# Reading an antibody interface, one mutant at a time

Target, plasmid pRiA4b ORF-3-like protein from *Acholeplasma hippikon*: MNFRLKIEMNNVEEIYPKGLYFVAILPVNITFLQLHKVIMACTNYQDYHQWDFNFNNEFEVKEINKFDLEMRENPFRPGTKFPDLLEAKDTVIKDFFTIMDRFIWISNISGTIQLY

Starting antibody, heavy and light chains, each numbered sequentially: VH: EVQLQESGPSLVKPSQTLSLTCSVTGDPVTSRSWSWIRKFPGNKLEYMGYIDSSGDTDYHPSLKSRISITRDTSKNQHYLQLSSVTTEDTATYYCANFYRNYWGEGTLVTVSA VL: DIVLTQSPATLSVTPGDSVSLSCRASQSIIIRLHWYQQKSHESPRLLIKYLRTLESGIPSRFSGSGSGTDFTLSINSVETEDFGMYFCQQRRGNLITFGGGTKLEIK

The two are predicted to dock like this:
């Protein structure tokens, strides 16, 4: 079973005046790490920037590092609310597209990904 | 390696205050949020409350009138106090951090005349 | 508050059987469900976090599924060390609740 995804890049008009998007047909059970690799391949961006997927500020899916965990346990501003933090290599995309129809991929630029 | 160890009396009389200590080794007590959980006879688990890294607390509503969680940074410990106990407070008490998956060994407290 | 209801209360099986344990939430928790095992005289042991992510060191015979309000812990080919109590847990900020538990016992 596959998703048909529209991957639409934001703020690219300097290079792509008419905008830039891709349509990808992907297995529903791939991880967000695998989805990130697909986006990198489609955009020719080099995979050295930090990145995450954000779902309505309720969930953040990324390659979790030590700083992410420390910040949640000891925030600079007490009482800060953080989205739930999930590991990209362990989180499958179907779990979110059944409850959320779009999300934001963030790297050195941002984009919107939605069922198409 | 972080370790948690609960300590305190194993027997408390009704109407008294239950006081437990969680000793933390391997991390400063101020670097984590720490929770208290208890397991009743019959294997039911109850979340009781926590203290966060800034010292702010949050308590289960059913316990809010009788519970206090505090800490001592110089001893690297945090504490549970539960006032006006009854036999229904008999349980094994655990301290834990859910985000790092740290658990103490638990300590059984019996409330009995 | 969110209530987690586990069923069955007791599940009797023979080693080698495959089993499923149910946890139902009173309202949607999306994927914010975690599974613990607790054997006699031990602290709870985290098995699965966020619906399906295995904790480090947990055997792959454990798996999680479901979403929203209906969740399942599956054990493929139960081993003798798997007998004990199983609890689901939800965490939404400071709102933490446990299910009533399922006892997995030898038939």
């Amino acid at each position: 079973m596959n998703f048909r995804l529209k991957i639409e890049m934001n703020n690219v008009e300097e290079i792509y005046p008419k905008g830039l998007y891709f349509v990808a047909i992907l297995p529903v059970n791939i991880t967000f790490l695998q989805l990130h690799k697909v986006i990198m391949a489609c955009t020719n961006y080099q995979d050295y920037h930090q990145w995450d997927f954000n779902f309505n500020n309720e969930f953040e899916v990324k390659e979790i590092n030590k700083f992410d965990l420390e910040m949640r346990e000891n925030p600079f501003r007490p009482g800060t609310k953080f989205p739930d933090l999930l590991e990209a290599k362990d989180t499958v995309i179907k779990d979110f597209f059944t409850i959320m129809d779009r999300f934001i991929w963030i790297s050195n630029i941002s984009g919107t990904i939605q069922l198409y | 390696e972080v370790q948690l160890q609960e300590s305190g009396p194993s027997l408390v009389k009704p109407s008294q205050t239950l006081s437990l200590t969680c000793s933390v080794t391997g991390d400063p007590v101020t670097s984590r949020s720490w929770s208290w959980i208890r397991k009743f006879p019959g294997n039911k688990l109850e979340y009781m409350g926590y203290i966060d890294s800034s010292g702010d607390t949050d308590y289960h509503p059913s316990l809010k009138s009788r519970i206090s969680i505090t800490r001592d940074t110089s001893k690297n410990q945090h504490y549970l106090q539960l006032s006006s106990v009854t036999t229904e407070d008999t349980a094994t008490y655990y301290c834990a951090n859910f985000y790092r998956n740290y658990w103490g060994e638990g300590t059984l407290v019996t409330v009995s005349a | 508050d969110i209530v987690l209801t586990q069923s069955p209360a007791t599940l009797s099986v023979t080693p080698g059987d495959s089993v499923s344990l149910s946890c139902r939430a009173s309202q949607s928790i999306i994927i914010r469900l975690h599974w613990y095992q607790q054997k006699s005289h031990e602290s709870p042991r985290l098995l699965i976090k966020y619906l399906r992510t295995l904790e480090s060191g947990i055997p792959s015979r454990f798996s999680g599924s479901g979403s929203g309000t209906d969740f399942t812990l599956s054990i493929n080919s139960v081993e003798t060390e798997d007998f004990g109590m199983y609890f689901c847990q939800q965490r939404r900020g400071n709102l933490i609740t446990f299910g009533g538990g399922t006892k997995l016992e030898i038939k």

Every structure and every verdict on binding here is computed by a model; nothing has been measured at the bench.

## Light-chain loops L1 and L2, with heavy-chain loop H2

Q: Assuming the light p.Ile31Gln + light p.Tyr50Trp mutant were built, would it beat the baseline at binding the target?

A: Probably not; it is predicted to fall far short, so the baseline stays. In the baseline, light Ile31 (loop L1) rests against the target's Phe59 and Phe96, and light Tyr50 (L2) covers the target's Asp84 and Leu86. The mutant has no reliable modelled pose, so its new contacts can't be read. A polar glutamine probably suits the two target phenylalanines less well than greasy isoleucine.

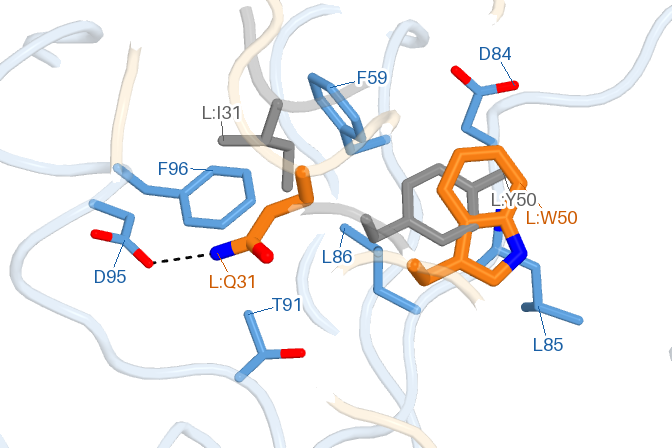
Light p.Ile31Gln + light p.Tyr50Trp, old side chains gray and new ones orange, near the target's Phe59, Asp84, Leu86 and Phe96 in blue. Throughout, dashed lines are the polar contacts of just the one model drawn; the description keeps to bonds found in a majority of the models.

Q: Is binding to the target worse or better with heavy p.Ser53Ala + light p.Ile30Phe?

A: Worse, by prediction, and the baseline is kept. Heavy Ser53 (H2) had a side-chain hydrogen bond to the backbone of the target's Glu73 and sat against the target's Asn74. Light Ile30 (L1) packed on the target's Phe59 and Ile99. The model offers no dependable placement for either replacement. Phenylalanine's extra bulk at light 30 may be hard to fit, though the pair was never split.

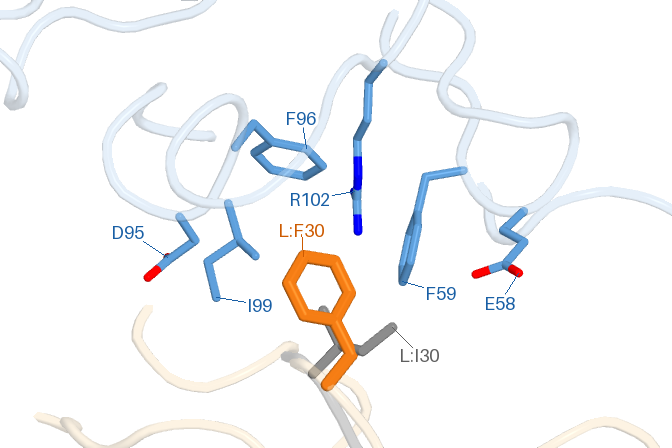
Light p.Ile30Phe beside the target's Phe59, Phe96 and Ile99.

Q: Suppose light p.Arg32Tyr + light p.Arg52His were present. Would this binder become a poorer binder of the target?

A: Yes, a much poorer one is predicted; the baseline is unchanged. Light Arg32 (L1) did three jobs: a salt bridge with the target's Asp84, a side-chain hydrogen bond to the backbone of the target's Glu58, and packing on the target's Phe59 and Asp84. Light Arg52 (L2) paired with the target's Asp95 and lay on Val92, despite the like-charged Lys94 nearby. The mutant's pose is too uncertain to interpret. Tyrosine lacks arginine's positive charge, a likely handicap beside Asp84.

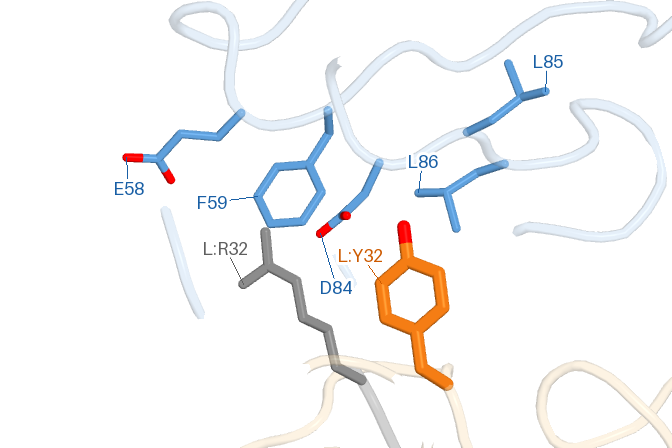
Light p.Arg32Tyr near the target's Glu58, Phe59 and Asp84.

Q: Answer with up, down, or flat: how does the light p.Arg32Asn + light p.Leu51Phe mutant affect binding?

A: Down, and by a wide margin in the prediction. The baseline holds. The same light Arg32 contacts with the target's Glu58, Phe59 and Asp84 are at stake, while light Leu51 (L2) only grazed the target's Asp95. Again no trustworthy pose emerges. Asparagine is shorter than arginine and uncharged, so it probably can't replace the pairing with Asp84.

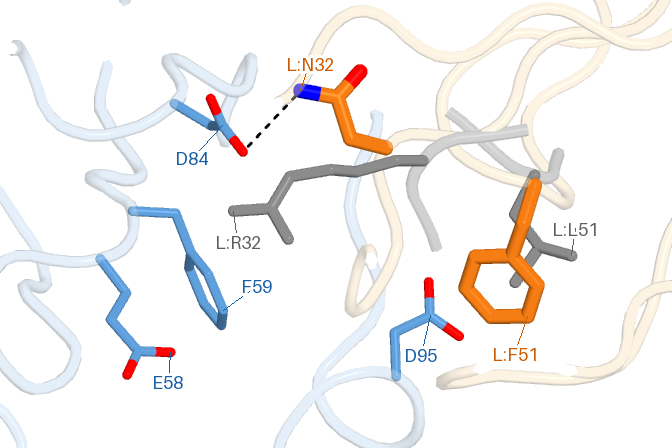
Light p.Arg32Asn + light p.Leu51Phe near the target's Glu58, Asp84 and Asp95.

## Heavy-chain loops H1 and H2, with light-chain loop L1

Q: Assuming the heavy p.Arg32Lys + heavy p.Ser53Asp mutant were built, would it beat the baseline at binding the target?

A: Probably not; it is expected to fall short, leaving the baseline in place. Heavy Arg32 (H1) packed on the target's Glu73 and formed a salt bridge with it. Heavy Ser53 bonded to that residue's backbone and touched the target's Asn74. The replacement contacts can't be modelled with assurance. Lysine keeps the positive charge, but aspartate brings a negative one close to Glu73, where repulsion is a plausible cost.

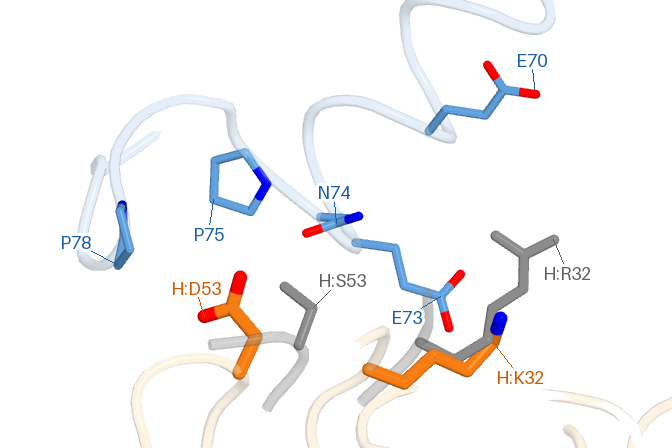
Heavy p.Arg32Lys + heavy p.Ser53Asp near the target's Glu70, Glu73 and Asn74.

Q: Is binding to the target worse or better with light p.Ile30Leu + light p.Arg32Tyr?

A: Much worse, the prediction says, so neither swap is carried forward. Light Ile30 packed on the target's Phe59 and Ile99; light Arg32 held the target's Glu58, Phe59 and Asp84. The mutant's interface isn't resolved well enough to compare. Removing the positive charge opposite Asp84 is the likelier problem, since leucine is as greasy as isoleucine, but this mutant doesn't separate the two.

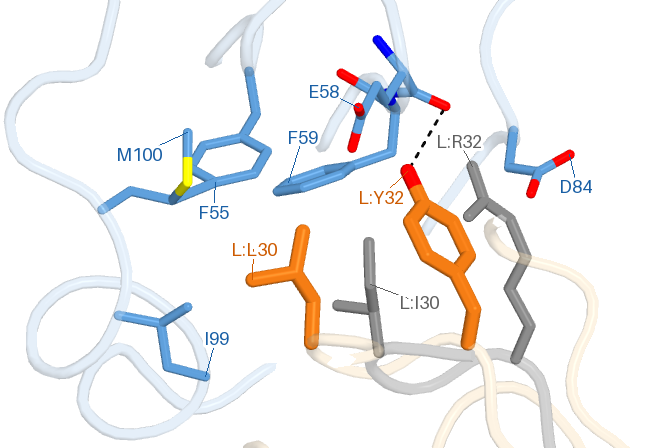
Light p.Ile30Leu + light p.Arg32Tyr near the target's Glu58, Phe59, Asp84 and Ile99.

Q: Suppose heavy p.Ser31Arg + heavy p.Ser33Gln were present. Would this binder become a poorer binder of the target?

A: No, a better one is predicted, and both swaps join the baseline. Heavy Ser31 (H1) had only brushed the target's Glu73, and heavy Ser33 had no lasting contact. Now heavy Arg31 forms a salt bridge with the target's Glu70, and its backbone hydrogen-bonds to Asn74. Heavy Gln33 lightly touches Glu73. Heavy Arg100 (H3) gives up its packing on Glu73. A positive charge facing acidic Glu70 is a natural reason for the gain, though the swaps came together.

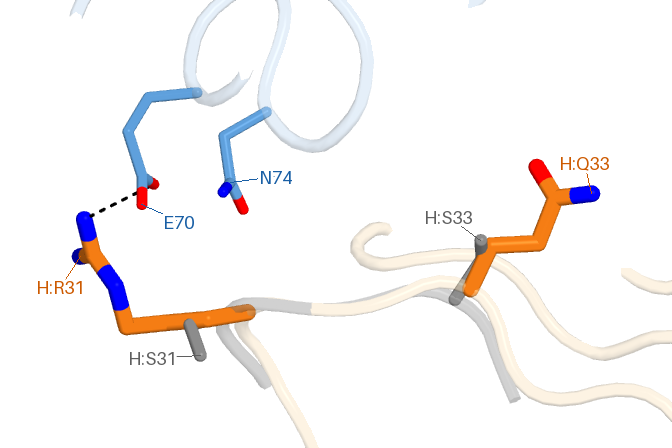
Heavy p.Ser31Arg + heavy p.Ser33Gln near the target's Glu70 and Asn74.

## Heavy-chain loop H3, with the light-chain loops

Q: Answer with up, down, or flat: how does the heavy p.Arg100Ala + light p.Arg52His mutant affect binding?

A: Down, by prediction; the baseline stays. Heavy Arg100 had salt bridges with the target's Glu70 and Glu73, and alanine makes no steady contact. Light His52 hydrogen-bonds to the target's Asp95 and packs on Asp90, but loses arginine's salt bridge with Asp95 and its packing on Val92. Light Arg32 gains a salt bridge with the target's Glu58, yet heavy Ser53 loses its bond to Glu73's backbone. Alanine's lack of charge probably matters, but the two swaps aren't separated.

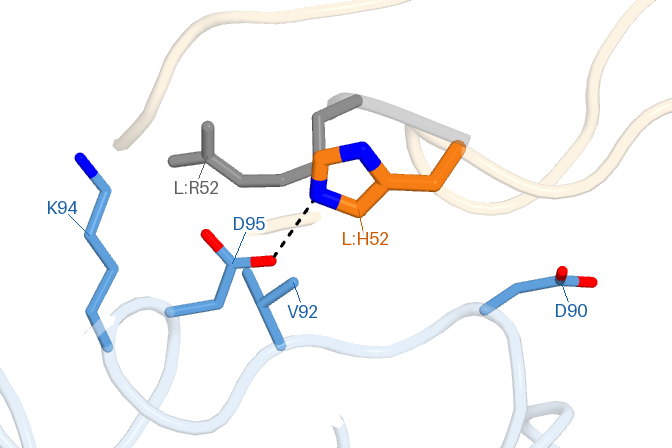
Light p.Arg52His near the target's Asp90, Val92, Lys94 and Asp95.

Q: Assuming the heavy p.Tyr99Gly + light p.Ile31Tyr mutant were built, would it beat the baseline at binding the target?

A: Probably not; it is predicted to come out behind, and the baseline remains. Light Tyr31 actually adds contacts, keeping the target's Phe59, Leu86 and Phe96 while reaching Thr91 and hydrogen-bonding to Asp95. On the heavy chain, Tyr99 (H3) had packed on the target's Glu73, and glycine touches nothing steadily. Heavy Arg32 also loses a salt bridge with Glu70. Glycine has no side chain to cover Glu73, which may outweigh the light-chain additions.

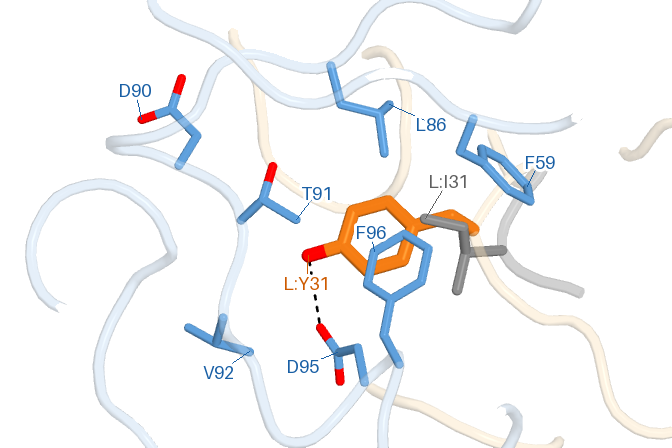
Light p.Ile31Tyr near the target's Phe59, Leu86, Asp95 and Phe96.

Q: Is binding to the target worse or better with light p.Ile30Leu + light p.Gly93Asn?

A: Better, the model predicts, so both swaps enter the baseline. Light Leu30 still packs on the target's Phe59, and now meets Ile99 where isoleucine met Met100. Light residue 93 (L3) has no steady target contact before or after. Elsewhere, light Arg32 gains a salt bridge with the target's Glu58, and light Leu51 packs on Asp95. Leucine presumably works because it stays greasy and similar in size; the contacts don't show what asparagine contributes.

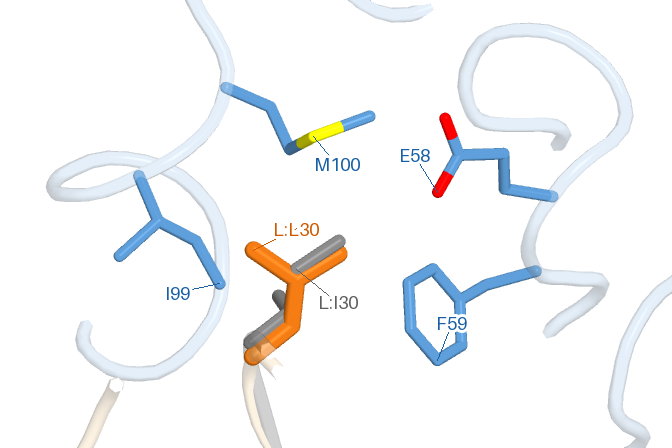
Light p.Ile30Leu near the target's Phe59, Ile99 and Met100.

Q: Suppose heavy p.Tyr99Asp + light p.Arg52Leu were present. Would this binder become a poorer binder of the target?

A: Yes, a poorer one is predicted, and the baseline stands. Heavy Tyr99 packed on the target's Arg72 and Glu73; aspartate holds neither. Light Leu52 still packs on the target's Asp95 but loses the salt bridge with it and the contact with Val92. Heavy Arg31 and Arg32 lose their salt bridges with Glu70, and heavy Asn97 its hydrogen bond to Glu73. A new negative charge near the target's glutamates is a likely irritant.

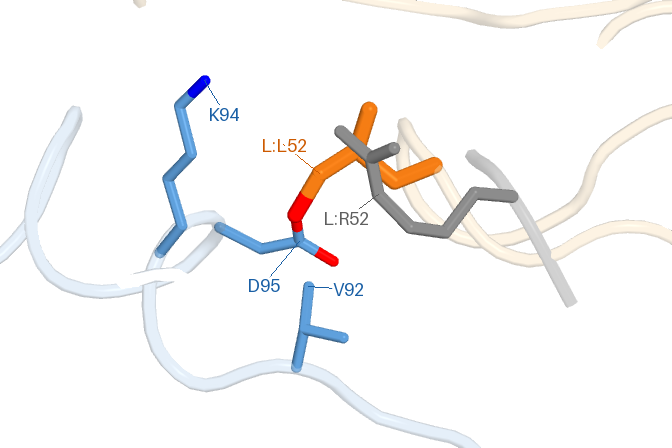
Light p.Arg52Leu near the target's Val92, Lys94 and Asp95.

Q: Answer with up, down, or flat: how does the light p.Leu51Met + light p.Arg52Trp mutant affect binding?

A: Down, according to the prediction, with no change to the baseline. Light Leu51 packed on the target's Asp95, but methionine has no steady contact. Light Trp52 packs on Asp95 and Phe96, giving up Val92 and the salt bridge with Asp95. Light Leu30 and Thr53 also lose their contacts with the target's Ile99 and Asp90. Tryptophan carries no charge to pair with Asp95, a probable part of the loss.

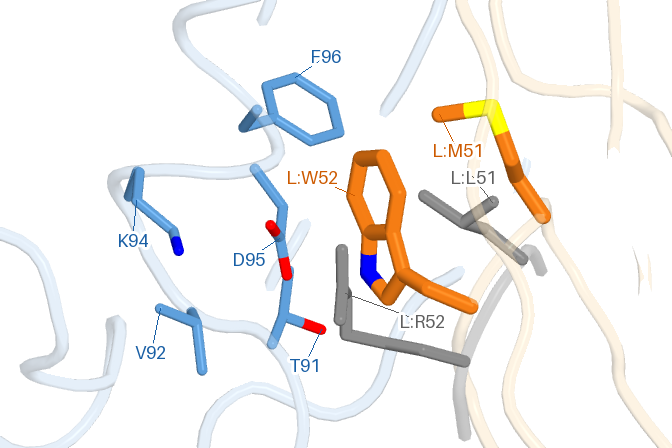
Light p.Leu51Met + light p.Arg52Trp near the target's Val92, Asp95 and Phe96.

## Heavy-chain loops H3, H1 and H2, with light-chain loop L2

Q: Assuming the heavy p.Asn97Leu + heavy p.Arg100Ile mutant were built, would it beat the baseline at binding the target?

A: Probably not; it is expected to fall short, so the baseline continues. Heavy Asn97 hydrogen-bonded to the target's Glu73, and heavy Arg100 had salt bridges with Glu70 and Glu73. Leucine merely skims Glu73, and isoleucine finds no steady partner. Heavy Gln33 gains a side-chain hydrogen bond to the backbone of the target's Arg72, while heavy Ser53 loses its own to Glu73. Two greasy side chains probably answer the charged glutamates poorly.

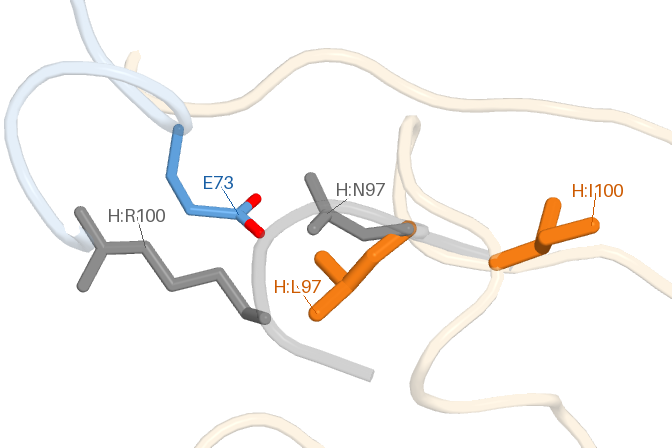
Heavy p.Asn97Leu + heavy p.Arg100Ile at the target's Glu73, with the old binder laid onto the new pose.

Q: Is binding to the target worse or better with light p.Tyr50Asn + light p.Thr53Lys?

A: Far worse, by prediction; the baseline keeps its place. Light Tyr50 hydrogen-bonded to the target's Asp84 and packed on Asp84 and Leu86, while light Thr53 (L2) lay against Asp90. No convincing pose shows what the replacements do. Asparagine is smaller than tyrosine and has no aromatic ring, so it probably covers Leu86 less well. Lysine's effect can't be told apart.

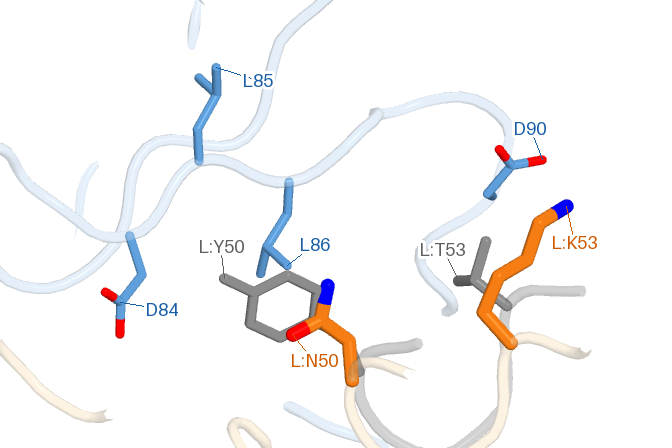
Light p.Tyr50Asn + light p.Thr53Lys near the target's Asp84, Leu86 and Asp90.

Q: Suppose heavy p.Arg31Tyr + heavy p.Arg100Lys were present. Would this binder become a poorer binder of the target?

A: Yes, a much poorer one is predicted, and the baseline is retained. Heavy Tyr31 packs on the target's Asn74 but loses arginine's salt bridge with Glu70. Heavy Lys100 just skirts Leu69 and Glu73, without arginine's salt bridges to Glu70 and Glu73. Heavy Arg32 loses its link to Glu70 too. Neutral tyrosine can't offer Glu70 an opposite charge, which may explain part of the drop.

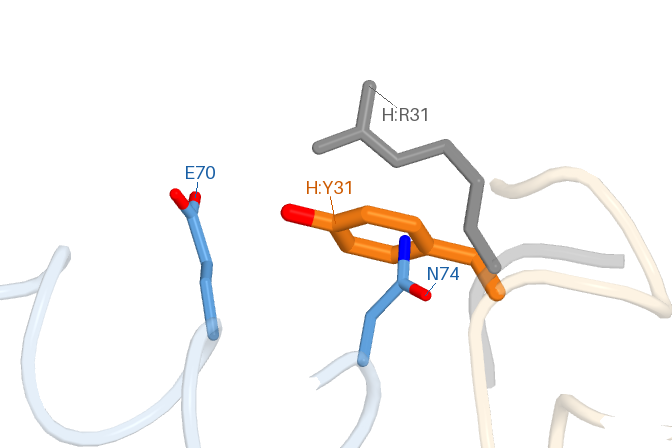
Heavy p.Arg31Tyr near the target's Glu70 and Asn74.

Q: Answer with up, down, or flat: how does the heavy p.Asp52Asn + heavy p.Tyr99Leu mutant affect binding?

A: Up, the model predicts, and both swaps are carried forward. Heavy Asp52 (H2) had no steady contact; asparagine grazes the target's Glu73 and Pro75. Heavy Leu99 keeps packing on Glu73 but leaves Arg72. Heavy Gln33 now packs on Glu73 and hydrogen-bonds to it through its backbone. Heavy Arg32 trades salt bridges with Glu70 and Glu73 for packing on Glu73, and heavy Ser53 loses its side-chain bond. Removing aspartate's negative charge near Glu73 may help, but the swaps weren't separated.

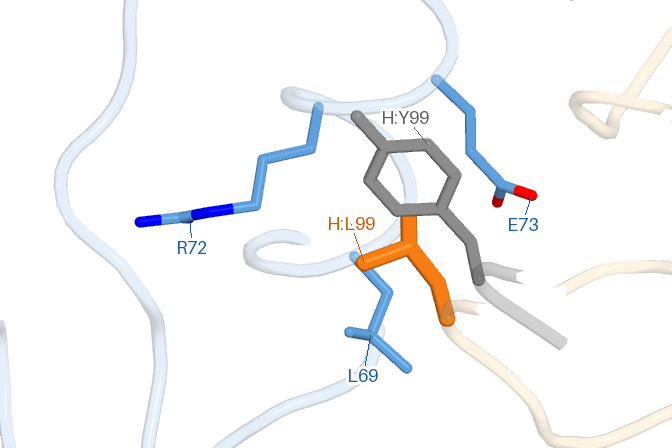
Heavy p.Tyr99Leu near the target's Leu69, Arg72 and Glu73.

## The whole interface

The last baseline is the overall best, predicted to bind far better than the start. It carries heavy p.Ser31Arg + p.Ser33Gln + p.Asp52Asn + p.Tyr99Leu and light p.Ile30Leu + p.Gly93Asn.

Best design, heavy and light chains: VH: EVQLQESGPSLVKPSQTLSLTCSVTGDPVTRRQWSWIRKFPGNKLEYMGYINSSGDTDYHPSLKSRISITRDTSKNQHYLQLSSVTTEDTATYYCANFLRNYWGEGTLVTVSA VL: DIVLTQSPATLSVTPGDSVSLSCRASQSILIRLHWYQQKSHESPRLLIKYLRTLESGIPSRFSGSGSGTDFTLSINSVETEDFGMYFCQQRRNNLITFGGGTKLEIK

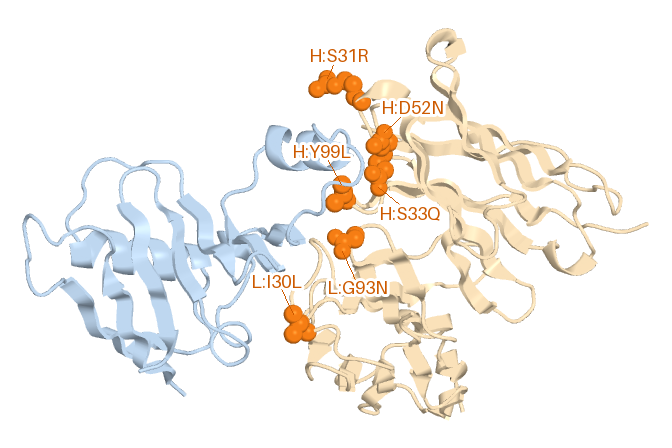
The whole final complex, target pale blue and binder pale orange, with side chains that differ from the start as orange spheres.

## What this target wants from a binder

The predictions favor a heavy chain that brings positive charge to the target's Glu70 and Glu73. Arginine suits heavy 31 and 100; at 100, alanine, isoleucine and even lysine all appear in losing mutants. Heavy 97 favors asparagine's hydrogen bond to Glu73. Heavy 99 favors a side chain that packs on Glu73: leucine appears in a winner, glycine and aspartate in losers. Small serine is the safer choice at heavy 53.

On the light chain, arginine at 32 looks central, facing the target's Glu58 and Asp84; every mutant that replaces it is predicted to lose heavily. Arginine at 52 is also favored, opposite Asp95, even with Lys94 close by. Leucine at 30 and isoleucine at 31 suit the greasy surface around Phe59, and tyrosine at 50 suits Asp84 and Leu86.

What to avoid is new negative charge near Glu70 and Glu73, and the loss of arginines that face acids. Because every mutant paired two swaps, these are leanings for each position, not isolated effects.